Editing a minibinder against a Bacillota ferredoxin

The starting design is a helical, 91-residue minibinder that lays its second, third and fourth helices against a ferredoxin from Bacillota.

Target sequence: MKTLAELEEIRKKMQSKVNIREHGSNVTRIVVGMATCGIAAGARPVLNKIAEEVAKRNLKDVIVTQTGCIGICQYEPVVEVYVPGQEKVTYVKMTPEKAVRMVNDHIVNGNVVYEYTIGAVAK

Starting design: SPEALKLVDRLIEKFKDDKDIVKLLEEAKRYLEDASIEEVYEFIAVFNIIIALAGKLDEEDANEVWKLIDILQERLEDYLDEVDKEERKNQ

This is the structural model for those sequences.
């Protein structure tokens, strides 16, 4: 696990290299549902882990955010992923361990983790 | 907002012995006060690291940082909306 000092060094390196990129439309968004049922189901540790993995990997075009009720409390923690040019992917019953795999496989390598998706789990 | 800046100042004082955390919070404070849309990627990076920080703190400190996260997210979403608006104008 990287310390806060290591995360800050990674950020400094990213900042020195980020000076020409266009804003907005090419940003990947990872959104975690943070309504009361999501928080009770462990959504905060999931969000923290995702942010940690994004920062450690220097993924400068990835924003990690929270939202209110996504409307599917029985599947909390819910993570929605918006990659530019792709359809939204909804992951359900997420844990910090599953979040690490999701960042590695989907965000870094472009491979959706289909067994974590709502379509696979809700069957 | 004046309450958001007071929260950041309180956190800076609390973490004053950790220069990396203080620097992070001072950058967050500047984004709350006066960031431009050209800085959106830097703001995203600071925001993501502050979320990661909350996961490394005890519960009392983490709860205060979560209040800051809520505020920063609102501000960052406003910046992202302005970036999207500017990109549409330039098409």
């Amino acid at each position: 696990m990287k310390t806060l000092a290591e995360l800050e060094e990674i950020r400094k390196k990213m900042q020195s290299k980020v000076n020409i990129r266009e804003h907005g439309s090419n940003v990947t968004r990872i959104v975690v549902g943070m309504a009361t049922c999501g928080i009770a189901a462990g959504a905060r540790p999931v969000l923290n882990k995702i942010a940690e993995e994004v920062a450690k990997r220097n993924l400068k075009d990835v924003i990690v955010t929270q939202t209110g009720c996504i409307g599917i409390c029985q599947y909390e923690p819910v993570v929605e992923v918006y990659v530019p040019g792709q359809e939204k992917v909804t992951y359900v019953k997420m844990t910090p361990e599953k979040a690490v795999r999701m960042v590695n496989d989907h965000i870094v390598n472009g491979n959706v983790v289909y067994e974590y998706t709502i379509g696979a789990v809700a069957k | 907002s004046p309450e958001a800046l007071k929260l950041v100042d309180r956190l800076i004082e609390k973490f004053k012995d950790d220069k990396d955390i203080v620097k992070l919070l001072e950058e967050a404070k500047r984004y709350l006060e006066d960031a431009s849309i050209e800085e959106v990627y830097e703001f995203i990076a600071v925001f993501n690291i502050i979320i990661a920080l909350a996961g490394k703190l005890d519960e009392e400190d983490a709860n205060e940082v979560w209040k800051l996260i809520d505020i920063l997210q609102e501000r960052l979403e406003d910046y992202l909306d302005e970036v999207d608006k500017e990109e549409r104008k330039n098409q």

Binder helix 2 meets the target's N-terminal helix. Helix 3 spans the target strand around Ile63 and the target helix around Ala51, while helix 4 follows the same strand to target Gln66. All structures and effects here are computed, with nothing measured in a laboratory.

Each mutant is made from the best design so far, called the template, and compared with it. Residues belong to the binder unless marked as the target's.

1. How does predicted affinity change with Asn48→Trp + Gln73→Thr? Asn48 hydrogen-bonds to the backbone of target Val62 and Val64, and Gln73 to that of target Gln66. Prediction: Affinity falls sharply. No reliable binding arrangement emerges. Losing the amides that grip the strand is a plausible cause, though neither edit is tested alone.

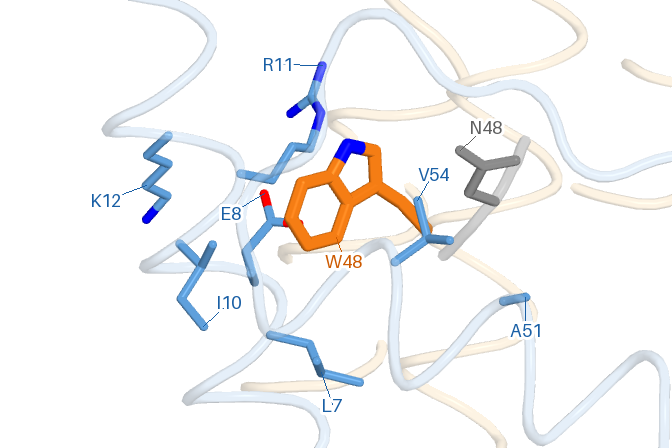
Asn48→Trp overlaid on the template's pose, with the old side chain gray, the new one orange and target residues, including Leu7, Arg11 and Ala51, blue. Only one of the repeated predictions is pictured each time, with dashes for its possible hydrogen bonds; the text counts only contacts that most of the models share.

2. Does Glu27→Asp + Asp70→Tyr make this a better binder? Glu27 forms a salt bridge with target Arg11, and Asp70 hydrogen-bonds to target Gln66. Prediction: No, a worse one. Asp27 makes no lasting contact, Tyr70 merely rests against target Gln66, and the binder shifts. Ile51 also loses its backbone hydrogen bond to target Asn48. The missing polar links probably contribute.

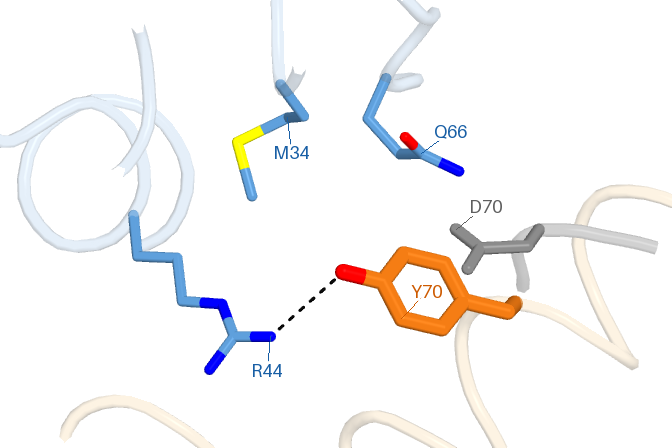
Asp70→Tyr with target Met34, Arg44 and Gln66.

3. Does Trp66→Thr compromise recognition of the target? Trp66 lies against target Met34, Arg44 and Leu47. Prediction: Yes, recognition is compromised. Thr66 hydrogen-bonds to target Arg44, but the ring's packing disappears, as does Ile51's backbone bond to target Asn48. Threonine seems too small to cover this patch.

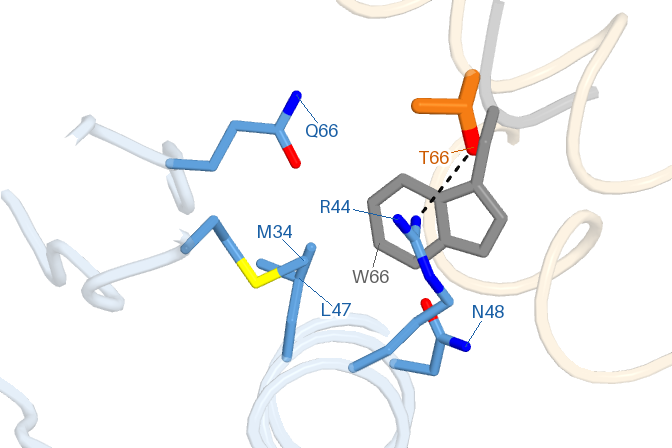
Trp66→Thr with target Met34, Arg44 and Leu47.

4. What happens to predicted affinity with Ala52→Met? Ala52 nestles against target Ala51 and Glu52. Prediction: Affinity drops steeply. Met52 keeps only the contact with target Glu52, the binder moves, and Lys56 loses its salt bridge to that glutamate. The helices likely sit too close for a long side chain.

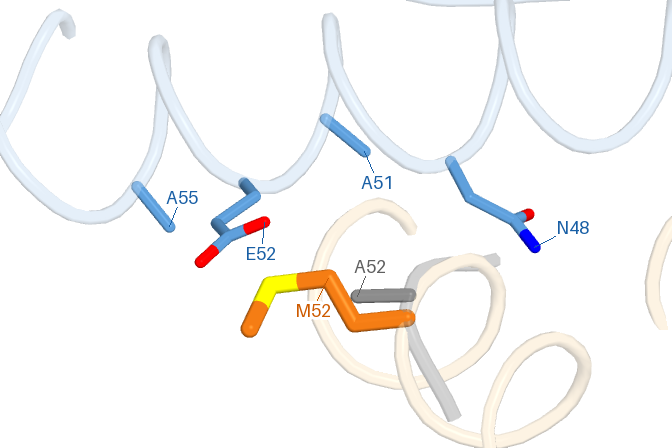
Ala52→Met near target Ala51 and Glu52, with the template overlaid on the new pose.

5. Does Asn48→Arg + Trp66→Gln yield a better binder? Asn48 grips the target strand's backbone, while Trp66 covers target Met34, Arg44 and Leu47. Prediction: No, a far worse one. The mutant cannot be placed on the target with confidence. Arginine may be too long to reproduce asparagine's bonds, and removing the aromatic ring may add to the damage.

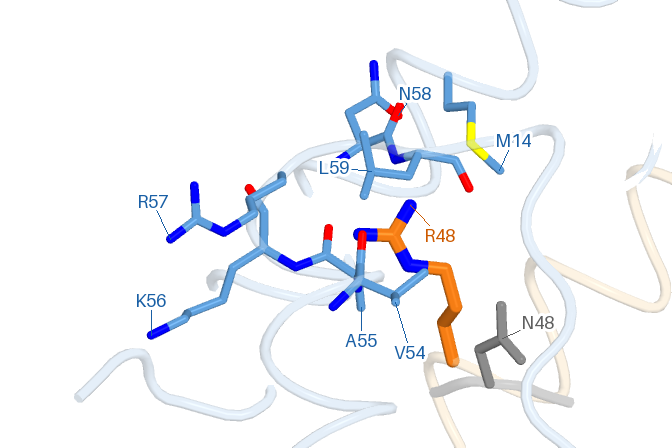
Asn48→Arg overlaid on the template's pose, with target Met14, Val54 and Leu59.

6. Is recognition compromised by Ala52→Trp? The alanine's methyl group touches target Ala51 and Glu52. Prediction: Yes, severely. Trp52 reaches target Leu7 and Glu52 but leaves target Ala51, and the Lys56 salt bridge breaks again. Added bulk apparently spoils the close fit even when it finds a new partner.

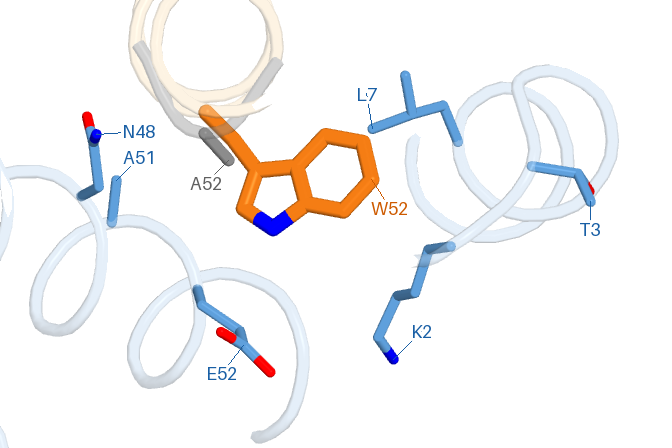
Ala52→Trp with target Leu7, Ala51 and Glu52.

7. How does predicted affinity respond to Ala52→Ile + Leu53→Tyr? Ala52 meets target Ala51 and Glu52, and Leu53 meets target Leu4. Prediction: Affinity falls sharply. Those contacts survive and Ile52 adds target Leu7, yet Asn48 loses its bond to the backbone of target Val64, and Lys56 its salt bridge. Crowding at position 52 would fit the earlier results, though Tyr53 may contribute.

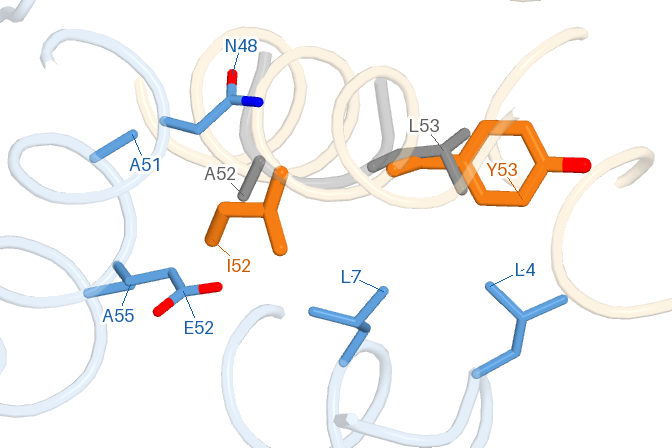
Ala52→Ile + Leu53→Tyr with target Leu4, Leu7, Ala51 and Glu52.

8. Does Ile37→Pro + Trp66→Tyr make this a better binder? Ile37 has no lasting target contact, and Trp66 rests on target Met34, Arg44 and Leu47. Prediction: Yes, it does. Tyr66 stays against target Arg44 and hydrogen-bonds to target Asn48, while Ile51 gains contact with target Val64. A ring bearing a hydroxyl may suit this partly polar patch, and proline may steady the start of helix 3. Both edits enter the template.

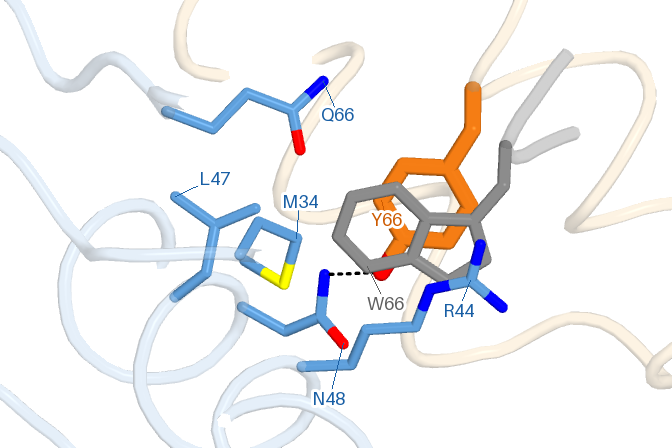
Trp66→Tyr with target Arg44, Leu47 and Asn48.

9. Does Phe47→His compromise recognition? Phe47 leans on target Ile63. Prediction: No, recognition improves. His47 keeps that contact and hydrogen-bonds to the backbone of target Val64, which phenylalanine cannot do. That bond, perhaps helped by Lys23 no longer lying near the like-charged target Arg11, seems to outweigh losing the Lys56 salt bridge and Ile49's contact with that arginine. His47 joins the template.

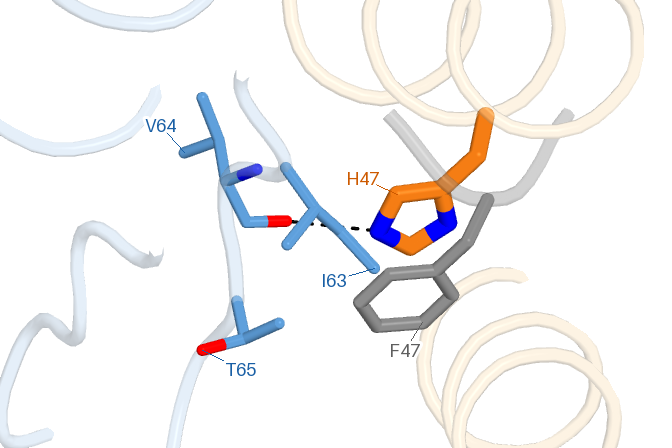
Phe47→His with target Ile63, Val64 and Thr65.

10. What change in predicted affinity follows Gly55→Asn + Glu86→Met? Gly55 only grazes target Asn48, and Glu86 has no regular partner on the target. Prediction: Affinity falls. Asn55 settles against target Asn48, Ile69 gains contact with target Gln66, and Met86 stays clear. These contacts do not explain the decline.

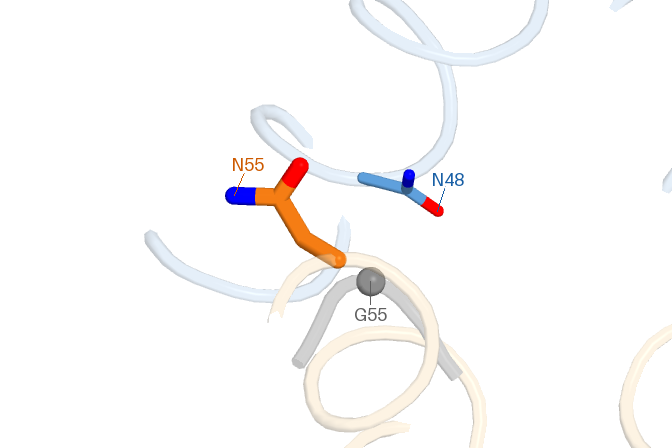
Gly55→Asn with target Asn48.

11. Is the binder better with Val40→Glu + Ala52→Gly? Val40 makes no consistent target contact, while Ala52 sits on target Ala51 and Glu52. Prediction: No, it is far worse. The binder shifts, Gly52 only brushes the target helix, and Glu40 finds no partner. Glycine probably gives up both snug packing and helix stability, although the new charge could also matter.

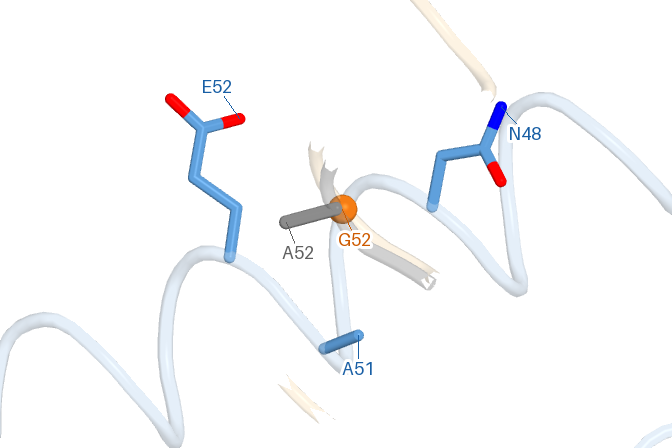
Ala52→Gly with target Asn48, Ala51 and Glu52.

12. Does Tyr41→Asn compromise recognition? In the template, Tyr41 touches target Met14, Ile20 and Lys60 and hydrogen-bonds to the backbone of target His23. Prediction: No, recognition is essentially unaffected. The binder repositions, and Asn41 lies against target Lys60 and bonds to its backbone, perhaps offsetting the lost ring. The template keeps Tyr41.

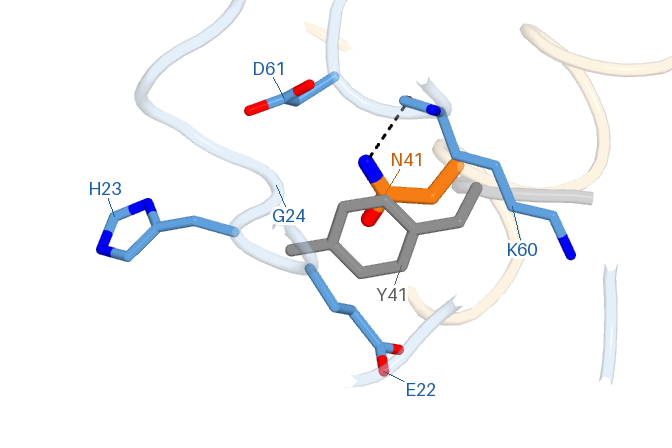
Tyr41→Asn near target His23, Lys60 and Asp61, with the template overlaid on the new pose.

13. How does predicted affinity change with Tyr66→Trp + Asp70→Met? Tyr66 touches target Arg44 and hydrogen-bonds to target Asn48, while Asp70 bonds to target Gln66. Prediction: Affinity falls. Trp66 covers target Arg44, Leu47 and Gln66, but Met70 scarcely reaches that glutamine. The old side chains' hydrogen bonds vanish along with Ile51's backbone bond, which likely outweighs the return of the Lys56 salt bridge.

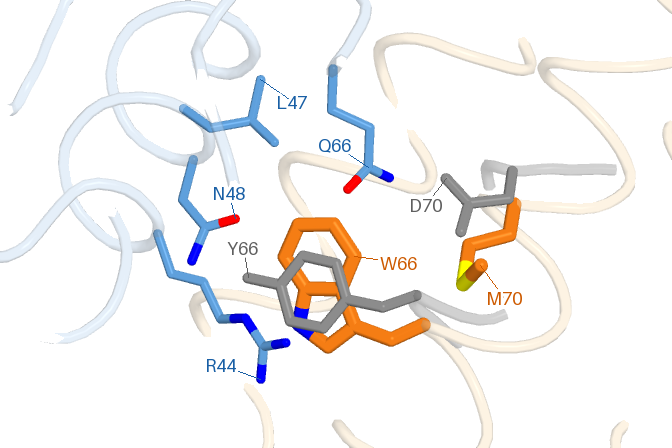
Tyr66→Trp + Asp70→Met with target Arg44, Asn48 and Gln66.

14. Does Leu80→Ile + Glu87→Ala make a better binder? Leu80 skims target Gly24, Val27, Arg29 and Ile63, and Glu87 hydrogen-bonds to target Ser25. Prediction: Yes, it does. Ile80 settles on target Val27, while Ala87 lightly brushes target Ile20 through Gly24. Asp20 gains contact with target Leu4 and Ala5, and Val40 with target Ile20, although Glu77 loses its salt bridge to target Arg29. Closer overall packing may explain the gain, which belongs to the pair. Both edits enter the template.

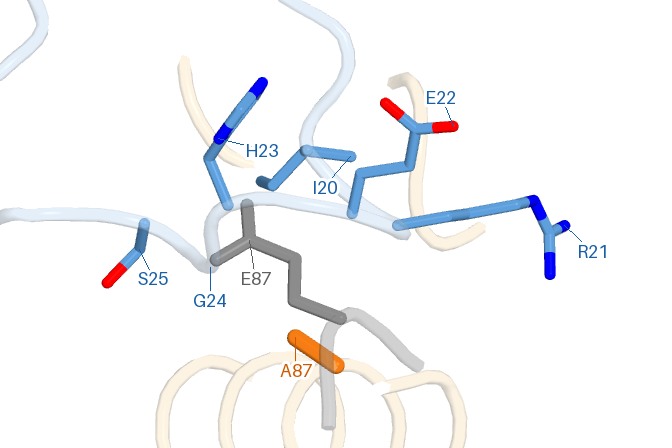
Glu87→Ala with target Ile20 through Ser25.

15. Is recognition compromised by Asp20→Met + Ile51→Tyr? Asp20 touches target Leu4 and Ala5, and Ile51 fits among target Leu47, Ala51 and Val64. Prediction: Yes, severely. Tyr51 hydrogen-bonds to target Gln66 but leaves target Val64, Met20 disengages, and Ile21 loses target Leu4. Tyrosine may be too large for this nonpolar hollow, though loosening helix 2 could matter as much.

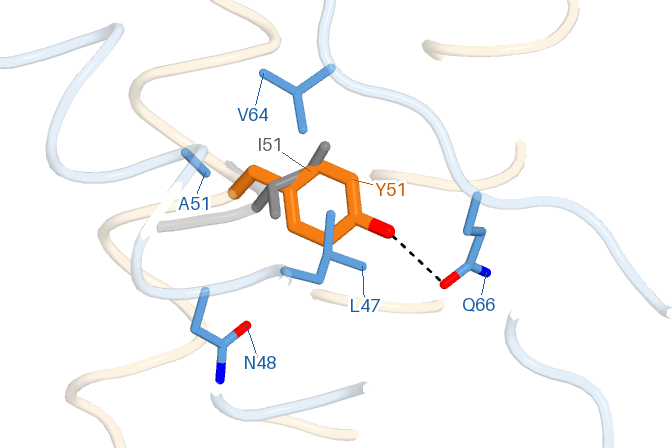
Ile51→Tyr with target Leu47, Ala51, Val64 and Gln66.

16. What does Ile44→Glu do to predicted affinity? Ile44 presses against target Ile63. Prediction: Affinity drops steeply. No dependable model of the complex results. Burying a carboxylate against a hydrophobic side chain is probably too costly.

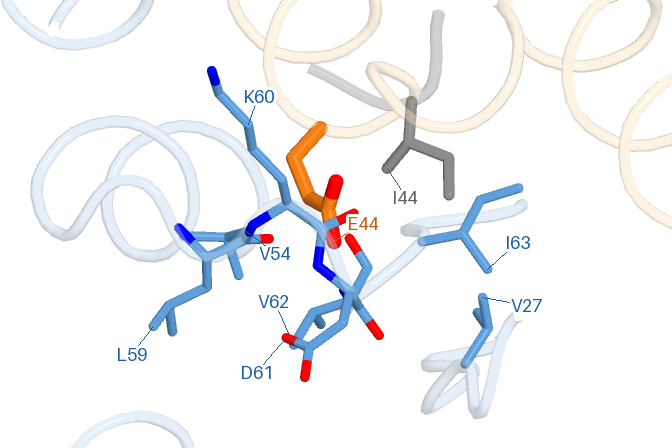
Ile44→Glu overlaid on the template's pose, with target Val27, Asp61 and Ile63.

17. Does Asp20→Tyr + Glu38→Asp give a better binder? Asp20 rests on target Leu4 and Ala5, and Glu38 forms a salt bridge with target Arg21. Prediction: No, a worse one. Neither new residue holds a target contact, and the binder shifts, parting Ile21 from target Leu4 while restoring Glu77's salt bridge. Tyrosine may be too bulky for its site, and aspartate too short to reach the arginine.

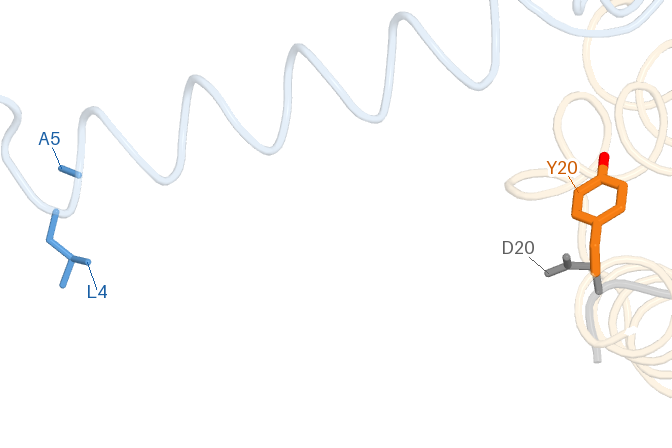
Asp20→Tyr with target Leu4 and Ala5.

The best design is mutant 14, which carries Ile37→Pro + Phe47→His + Trp66→Tyr + Leu80→Ile + Glu87→Ala. It is predicted to bind far better than the starting design, and its interface is modelled with confidence.

Final design: SPEALKLVDRLIEKFKDDKDIVKLLEEAKRYLEDASPEEVYEFIAVHNIIIALAGKLDEEDANEVYKLIDILQERLEDYIDEVDKEARKNQ

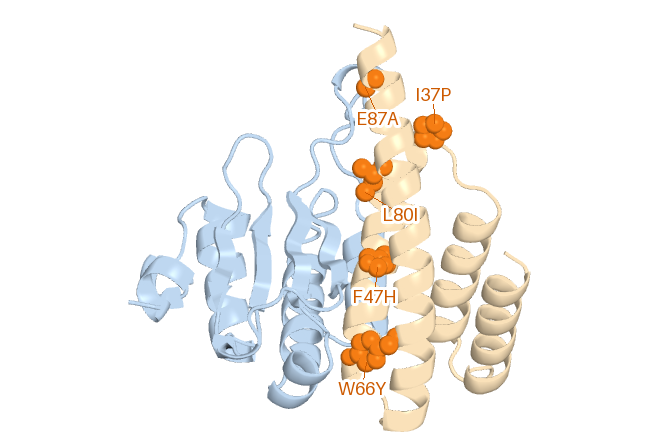
The final complex, with the target pale blue, the binder pale orange and side chains that differ from the start as orange spheres.

The predictions favor a binder whose helix 3 fits closely and satisfies the backbone of the target strand. That means hydrophobic Ile44 on target Ile63, a hydrogen-bonding ring such as His47 beside target Val64, and small Ala52 against target Ala51 and Glu52. The short amide of Asn48 and the aliphatic side chain of Ile51 also appear central, although both are changed only alongside other edits.

Around this core, paired edits favor Tyr66 and Asp70 as hydrogen-bond partners for target Asn48 and Gln66, and Ile80 on target Val27 together with a small residue at 87. In the final model, Pro37 touches target Arg21, and Glu27 and Glu38 are long enough to form salt bridges with target Arg11 and Arg21. Position 41 tolerates either tyrosine or asparagine.

The predictions argue most directly against a negative charge at binder position 44, extra bulk at 52 and a small side chain at 66. Less directly, they disfavor glycine at 52, large replacements at 20, 48, 51 and 70, and shortening the glutamates at 27 and 38.